Mutating an antibody Fv against a YqeG family phosphatase

The target was a YqeG family HAD IIIA-type phosphatase, or possibly one domain of it: MKKNKRGLVANYFKPSMYVRSFKDVNINSLKEQGIKLFLCDLDNTLVPHYTRLPNKEVLRFIKTVESYGMEFVVVSNNTKKRVDMFCKRANIKQWKGNAKKPLKSSISDIMKNSSVKPRETIFMGDMIITDILIANRMKMESILVQPLVSTDYKMSALHTFLENVIYKRLEKKNILKRGKYSLGHLKTSFELL

The starting Fv, with each chain numbered sequentially, was: VH: QVQLQQSGTELMRPGASVKISCKAFGYSSDFLTMNWMKQRPGQGLDWIGYISPGSGSTTNNRKFKGKATLTVDRSSSTAYMELSSLTSEDSAVYYCARSGLIGGSLDYWGQGTLVTVSA VL: DIVLTQSPTYLAVSLGQRATISCRASESVDNGVFSYMHWYQQKPGQPPKLLIYRASNLESGIPARFSGSGSRTDFTLTINPVETDDVATYYCQQGKSDPATFGSGTKLEIK

Co-folded model of the target and the binder:
């Protein structure tokens, strides 16, 4: 008798939190769960891909994360020039451009240069096949957000197809339904009581 | 393991320029900033500035504007500081140090480079 | 620029006793929940070595007899018990605002 592979799909593709936007993240819940390092995608996560610079809402979000005692690091597959321009305006001194997600190399570099454990790290992004996959492969917490605009610009039709297939698999297994968001809290032991 | 290795002692004359190197080992140097400090004998530390190795962009202390120029060679993982128009006031030990990810502190330092400027 | 004032300039402590070094900032170095104040040890002919980051966090590999405390403008480095290896100059440094600034140093000696 073959084991049901529901756990395998969840192991790679289930986020720790599913919200519409970064504005819906309960940042205090991250601090309460011991998060020390906030890794964040740039395009369609903080700003639309065509927006070069952060707006006031993004700047306030970053400042709030930092005020809760977390280091904020941008990790993007976009060019180093693009990421630098954004991070300079946001006063983010540490970032990774050309990160080549879901490959582990850039995230492994970050983790090697810190005393922070994967369980103390959260990765926020808009794409399951890059952002959530790398977080789960590195055994980190993860936040999936709705892309701010259409993702047709990002990747080949193949990437869009794979993303949609994964959403359908997660829905079929009652793990996650596209457009049905959580309350923006990182899971706590209180959920067990 | 992380190491920063600086270039050796420099004996210079007034008006000359000197370029000090800081080679990084044991980590990817393409995202953590490299800082530079000056320490005169028996005195405290002055922060000169930092360079982002990912972009090459710099932030300098106003006290060193026009004195110190920070650059990086990403292919060799080496940061550089050039001191121009040297005077006796530039005689000091110069340190490179990287910013740590957590805490934003200076977690690893080079061994220091002594620059002596005399007529 | 944020000015950091260390006291005392010189400190003589008997082996096995407690050493306490103060650092006062001309303005708050806090950003929300924690403080961007760091502590370094420097021995003659050596670069500074990070001891404490963000006021109270012990750097990996640093002995537990070193500790830090404080917030906003008033910070303390404590060495307890003092050992012979602790003879050095100690600096505080703020990372809140550019330019980063250092205290003038406290030289620790054994009585």
């Amino acid at each position: 008798m073959k084991k049901n592979k529901r756990g395998l799909v969840a192991n790679y593709f289930k986020p720790s939190m599913y919200v519409r936007s970064f504005k819906d993240v309960n940042i205090n819940s991250l601090k309460e769960q011991g998060i020390k390092l906030f890794l964040c995608d740039l395009d369609n996560t903080l700003v639309p891909h065509y927006t070069r610079l952060p707006n006031k809402e993004v700047l306030r979000f970053i400042k709030t994360v930092e005020s809760y005692g977390m280091e904020f690091v941008v990790v993007s597959n976009n060019t180093k020039k693009r990421v630098d321009m954004f991070c300079k305006r946001a006063n983010i001194k540490q970032w990774k451009g050309n990160a080549k997600k879901p490959l582990k190399s850039s995230i492994s570099d970050i983790m090697k240069n810190s005393s922070v454990k994967p369980r103390e790290t959260i990765f926020m992004g808009d794409m399951i096949i890059t952002d959530i996959l790398i977080a789960n492969r590195m055994k980190m917490e993860s936040i999936l957000v709705q892309p701010l605009v259409s993702t047709d610009y990002k990747m080949s039709a193949l990437h869009t197809f794979l993303e949609n297939v994964i959403y359908k698999r997660l829905e079929k297994k009652n793990i996650l339904k596209r457009g049905k968001y959580s309350l923006g809290h990182l899971k706590t032991s209180f959920e067990l009581l | 393991q992380v190491q920063l290795q600086q270039s050796g002692t420099e004996l210079m004359r007034p008006g000359a320029s000197v370029k000090i190197s800081c080679k990084a080992f044991g980590y990817s140097s393409d995202f953590l900033t490299m800082n530079w400090m000056k320490q005169r004998p028996g005195q405290g530390l002055d922060w000169i500035g930092y360079i982002s190795p990912g972009s090459g962009s710099t932030t300098n202390n106003r006290k060193f504007k026009g004195k110190a120029t920070l650059t990086v060679d990403r292919s060799s993982s080496t940061a550089y500081m050039e001191l121009s128009s040297l005077t006796s006031e530039d005689s000091a030990v110069y340190y490179c140090a990287r910013s740590g990810l957590i805490g934003g502190s200076l977690d690893y330092w080079g061994q220091g480079t002594l620059v002596t400027v005399s007529a | 620029d944020i000015v950091l004032t260390q006291s005392p300039t010189y400190l003589a402590v008997s082996l096995g006793q407690r050493a306490t070094i103060s650092c006062r900032a001309s303005e708050s170095v806090d950003n929300g929940v924690f403080s961007y104040m760091h502590w370094y040890q420097q021995k003659p002919g050596q670069p500074p070595k990070l001891l404490i980051y963000r006021a109270s966090n012990l750097e990996s590999g640093i002995p537990a007899r070193f500790s830090g405390s404080g917030s906003r403008t008033d910070f303390t480095l404590t060495i307890n018990p003092v050992e012979t290896d602790d003879v050095a100059t100690y600096y505080c440094q703020q990372g809140k605002s550019d330019p980063a600034t250092f205290g003038s140093g406290t030289k620790l000696e054994i009585k």

All structures and binding effects described here were predicted by computation, and none is an experimental result.

The first variant combined heavy-chain Tyr50Phe/Gly54Ile, both in CDR-H2. Tyr50 had rested against target Lys93, while Gly54 had grazed target Lys80 and Trp95. The pair ranked far worse than the starting design, which remained the running best. No reliable pose emerged, so the cost of losing a hydroxyl could not be separated from that of adding a branched side chain.

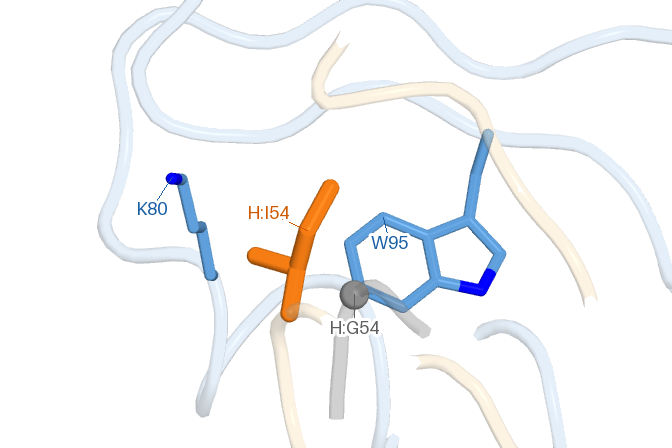
Heavy-chain Gly54Ile beside target Lys80 and Trp95, with the old side chain in gray, the new one in orange and target residues in blue. These views use one predicted model apiece and draw its polar contacts as dashes; the discussion ignores those that don't recur across predictions.

The next variant paired heavy-chain Gly100Ile in CDR-H3 with light-chain Phe34Tyr in CDR-L1. The glycine had made only faint contact with target Gln94, and the phenylalanine had lain against target Gly69. This variant scored far below the starting design and was dropped. Its placement on the target was too uncertain to interpret. Both mutations added bulk, but either could have been responsible.

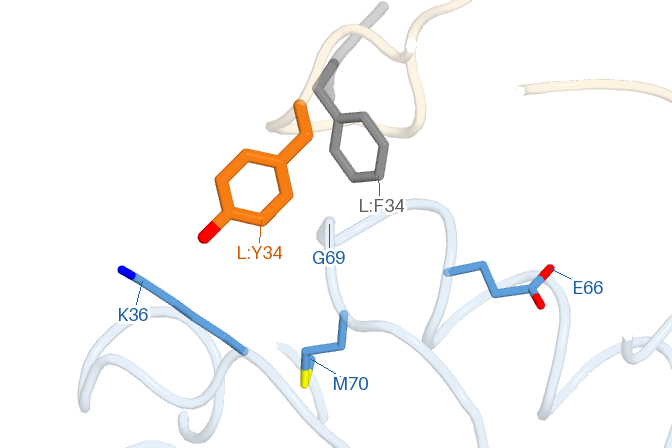
Light-chain Phe34Tyr with target Lys36, Glu66, Gly69 and Met70.

Heavy-chain Thr33Leu changed a CDR-H1 residue that had only just reached Lys93, in a target loop. The mutation was expected to enhance affinity, and the variant became the running best. Leu33 packed against that lysine. Lysine has a long hydrocarbon stem beneath its charged tip, and leucine probably covered it better than the shorter, polar threonine.

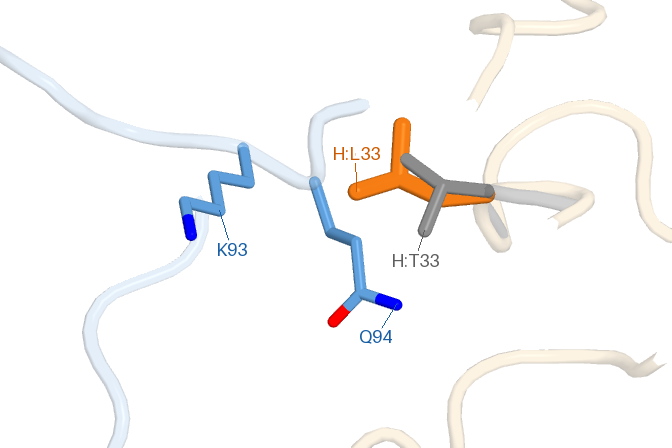
Heavy-chain Thr33Leu near target Lys93 and Gln94.

Light-chain Phe34Thr replaced the aromatic ring lying on target Gly69. It ranked better than the running best and was carried forward. Thr34 formed hydrogen bonds to the backbone of target Glu66 and Gly69, and light-chain Arg54 also bonded to the Gly69 backbone. Here a target helix gives way to a loop, and its exposed backbone seemed to suit a small polar side chain better than a ring.

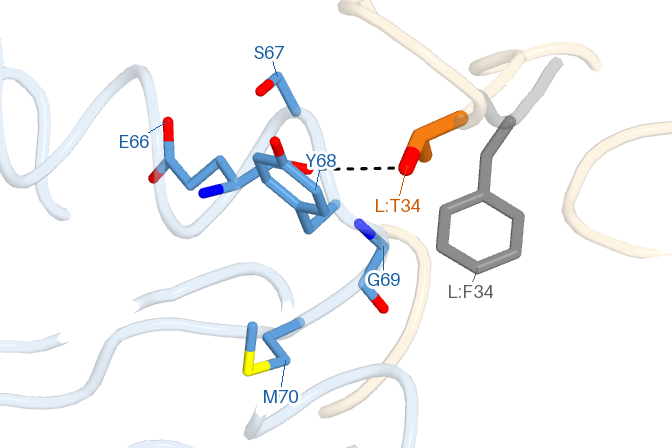
Light-chain Phe34Thr beside the target stretch from Glu66 to Met70.

Heavy-chain Leu106Phe enlarged a CDR-H3 residue that had no lasting contact with the target. The variant scored about level with the running best and was not kept. The phenylalanine did not engage the target either, which may explain the indifference, although heavy-chain Ile102 lost its packing against target Val116.

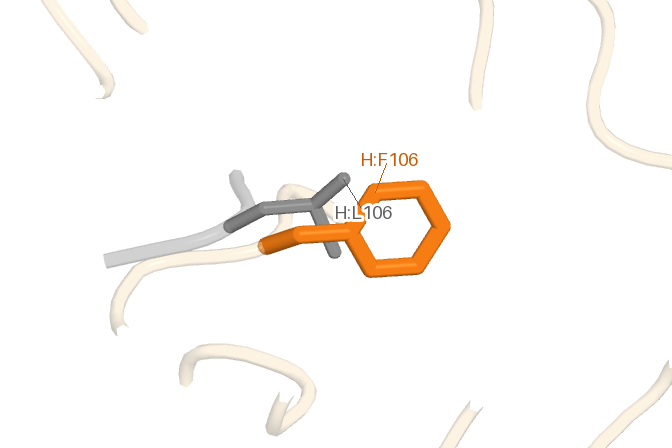
Heavy-chain Leu106Phe, with no target residue close enough to be drawn.

In CDR-L1, light-chain Gly32His added a side chain where glycine had brushed target Ser67. This was expected to reduce affinity, so the glycine stayed. His32 did pack against target Ser67 and Tyr68, but hydrogen bonds were lost from light-chain Thr34 to the target Glu66 backbone and from heavy-chain Ser57 to target Asp84. The ring may have gained its contacts by nudging the antibody out of position.

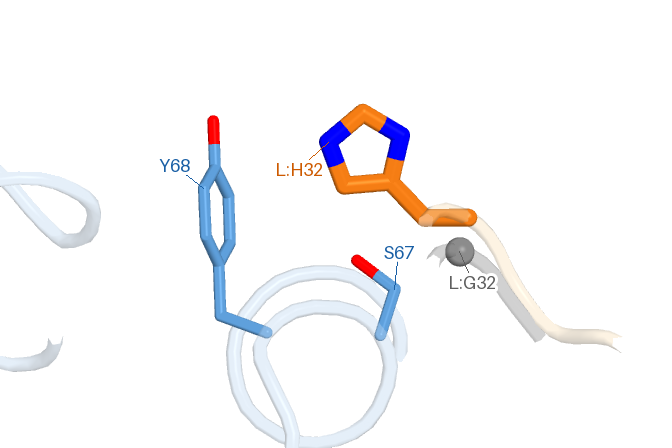
Light-chain Gly32His against target Ser67 and Tyr68.

Heavy-chain Leu101Ile came together with light-chain Gly95Ala. Leu101, in CDR-H3, had packed against Leu37 and Gln94 on the target's strands, while Gly95, in CDR-L3, had no persistent target contact. The variant scored above the running best and replaced it. Ile101 now lay against target Glu71, Ile110 and Asn113, Ala95 stayed clear of the target, and heavy-chain Ile102 lost contact with target Val116. Isoleucine's shape may have fitted better between strand and helix, but alanine could also have helped by steadying its own loop.

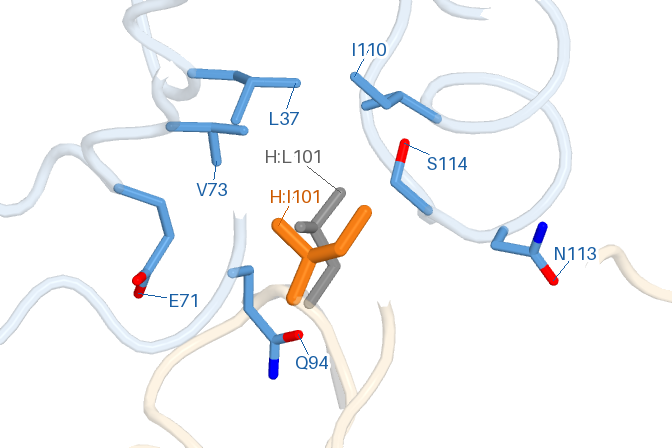
Heavy-chain Leu101Ile among target Leu37, Glu71, Val73, Gln94, Ile110, Asn113 and Ser114.

Another variant joined heavy-chain Ser105Lys with light-chain Asn31Lys. Ser105, in CDR-H3, had not engaged the target, whereas Asn31, in CDR-L1, had bonded to the backbone of target Lys63 and packed against target Ser67. The pair ranked better, and both lysines entered the running best. Lys105 made no stable contact, and Lys31 only skimmed target Glu66, Ser67 and Asn91. Heavy-chain Ile102 regained target Val116, but heavy-chain Ser28 stopped packing against target Asp109, and light-chain Thr34 lost its hydrogen bonds to the target backbone. These contacts did not explain the gain.

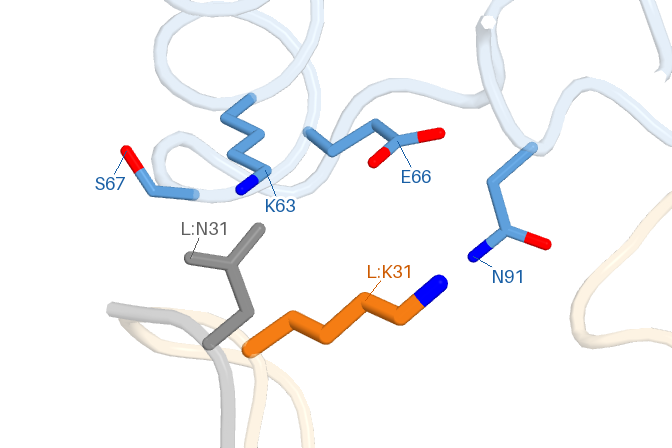
Light-chain Asn31Lys near target Lys63, Glu66, Ser67 and Asn91.

Heavy-chain Leu33Arg and light-chain Gly32Tyr then altered the leucine covering target Lys93 and the glycine next to target Ser67. Together they were expected to reduce affinity sharply, and neither was retained. The antibody shifted, with Arg33 forming a salt bridge to target Glu71 and Tyr32 reaching target Glu32 and Gly34. Several established contacts broke, including those of heavy-chain Asp30, Tyr50 and Ser55 with target Lys80, Lys93 and Asp84, respectively. A positive charge beside Lys93, a bulky ring in CDR-L1, or both may have disfavored the earlier pose.

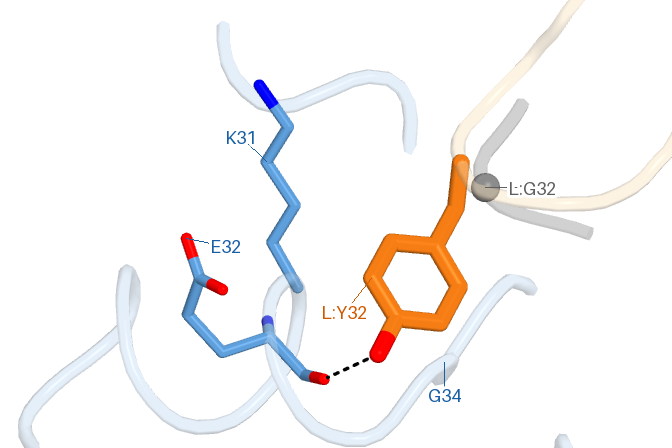
Light-chain Gly32Tyr with target Lys31, Glu32 and Gly34, the old binder laid onto the new pose.

Light-chain Gly32Tyr was also tried with heavy-chain Ser28Lys. Ser28, in CDR-H1, had hydrogen-bonded to target Asp109, and Gly32 still lightly touched target Ser67. The variant scored below the running best and was set aside. Lys28 hardly reached the aspartate despite their opposite charges. Tyr32 packed against Ser67, but light-chain Val33 lost its backbone hydrogen bond to that residue, and heavy-chain Thr58 lost its bond to target Lys88. Either mutation could have contributed, though every variant with a ring at light-chain position 32 ranked worse.

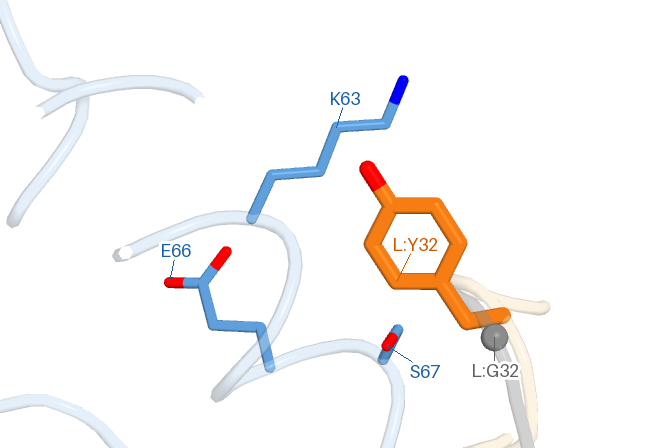
Light-chain Gly32Tyr near target Lys63, Glu66 and Ser67.

Heavy-chain Gly54Gln revisited the glycine that grazed target Lys80 and Trp95. Predicted affinity was essentially unchanged, and the running best stood. Gln54 packed against target Lys80, Trp95 and Lys96 and bonded to the backbone of target Trp95 and Gly97, while heavy-chain Phe31 lost its packing on Lys96. The site apparently had room for a flexible polar side chain, but gains and losses may have canceled.

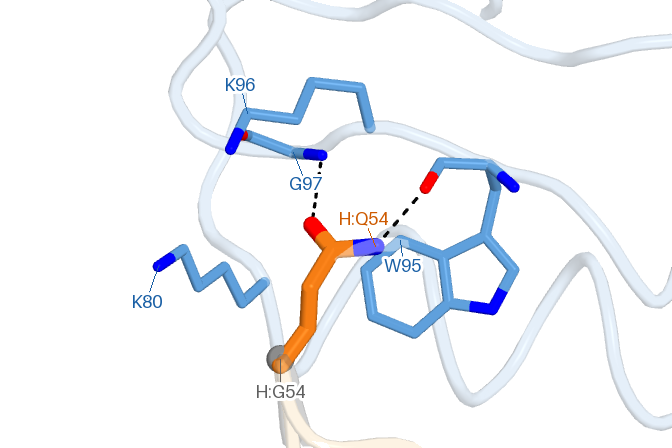
Heavy-chain Gly54Gln with target Lys80, Trp95, Lys96 and Gly97.

Within CDR-H3, heavy-chain Ser99Asp/Gly103Ala changed a serine in slight contact with target Gln94 and a glycine whose backbone bonded to target Glu71. The variant ranked worse and was discarded. Both contacts survived, and light-chain Tyr36 gained a hydrogen bond to Glu71. However, heavy-chain Ile101 and Ile102 lost their packing against target Asn113 and Val116, respectively, suggesting that the added charge or methyl group had disturbed the loop.

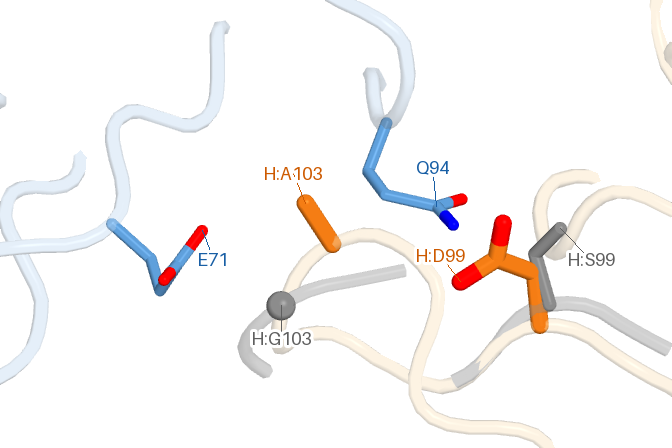
Heavy-chain Ser99Asp/Gly103Ala near target Glu71 and Gln94.

Heavy-chain Thr59Glu/Arg98Ser replaced a CDR-H2 threonine that brushed target Lys88 and a CDR-H3 arginine that hydrogen-bonded to target Asn113. This pair scored far below the running best, which was unchanged. Neither new residue held a target contact, and heavy-chain Ser55, Thr58 and Ile101 lost their interactions with target Asp84, Lys88 and Asn113, respectively. Serine was probably too short to stand in for arginine, although the glutamate may have shared the blame.

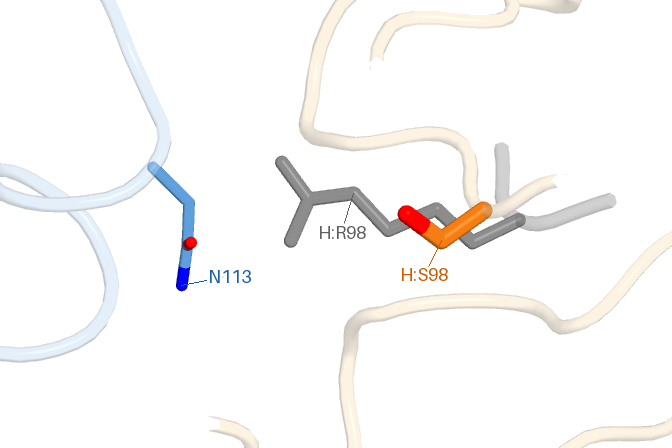
Heavy-chain Arg98Ser near target Asn113.

Light-chain Asp98Trp exchanged the CDR-L3 aspartate that formed a salt bridge with target Lys93. The mutation was expected to reduce affinity and was not adopted. Tryptophan found no consistent target contact, so the likely cost was a lost charge pair with nothing to replace it.

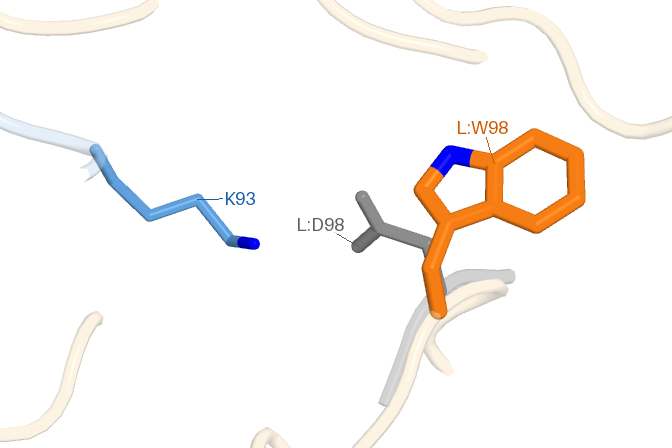
Light-chain Asp98Trp near target Lys93.

The best design overall carried heavy-chain Thr33Leu/Leu101Ile/Ser105Lys and light-chain Asn31Lys/Phe34Thr/Gly95Ala. It ranked far better than the start and had a confidently predicted interface.

Its sequence was: VH: QVQLQQSGTELMRPGASVKISCKAFGYSSDFLLMNWMKQRPGQGLDWIGYISPGSGSTTNNRKFKGKATLTVDRSSSTAYMELSSLTSEDSAVYYCARSGIIGGKLDYWGQGTLVTVSA VL: DIVLTQSPTYLAVSLGQRATISCRASESVDKGVTSYMHWYQQKPGQPPKLLIYRASNLESGIPARFSGSGSRTDFTLTINPVETDDVATYYCQQAKSDPATFGSGTKLEIK

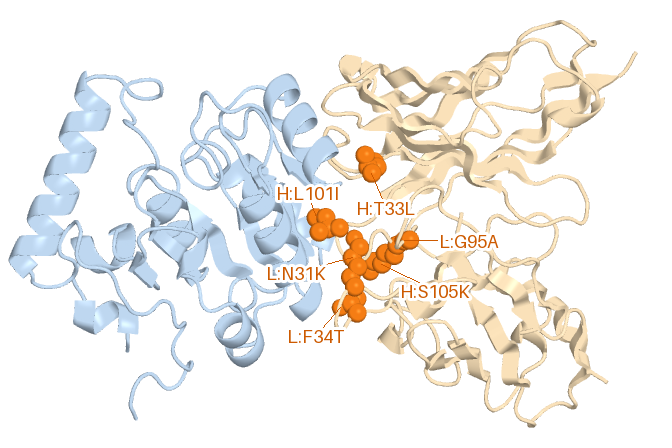
The final complex, with the target in pale blue, the binder in pale orange and the side chains that differ from the start as orange spheres.

The predictions favored surrounding target Lys93 with nonpolar packing from heavy-chain Leu33 and Tyr50 and a negative charge from light-chain Asp98. On the heavy chain, the preferred design paired acidic Asp30 with target Lys80 and Lys96, small hydroxyl side chains at 28, 55 and 57 with target Asp109 and Asp84, and the long Arg98 with target Asn113. Hydrophobic heavy-chain Phe31, Leu32, Ile101 and Ile102 covered the surface around target Ile110, Asn113 and Val116, while heavy-chain Gly100 and Gly103 offered backbone bonds to target Gln94 and Glu71. On the light chain, Arg54 paired with target Glu71, and the stretch from target Glu66 to Gly69 was best met by glycine at 32, valine at 33 and a small polar residue at 34.

The predictions argued against rings at light-chain position 32 and against giving up light-chain Asp98. Less certainly, since the evidence came from paired mutations, they disfavored shortening heavy-chain Arg98, charging heavy-chain position 33 and enlarging the CDR-H3 glycines at 100 and 103. They gave little reward for new contacts that came at the expense of existing ones.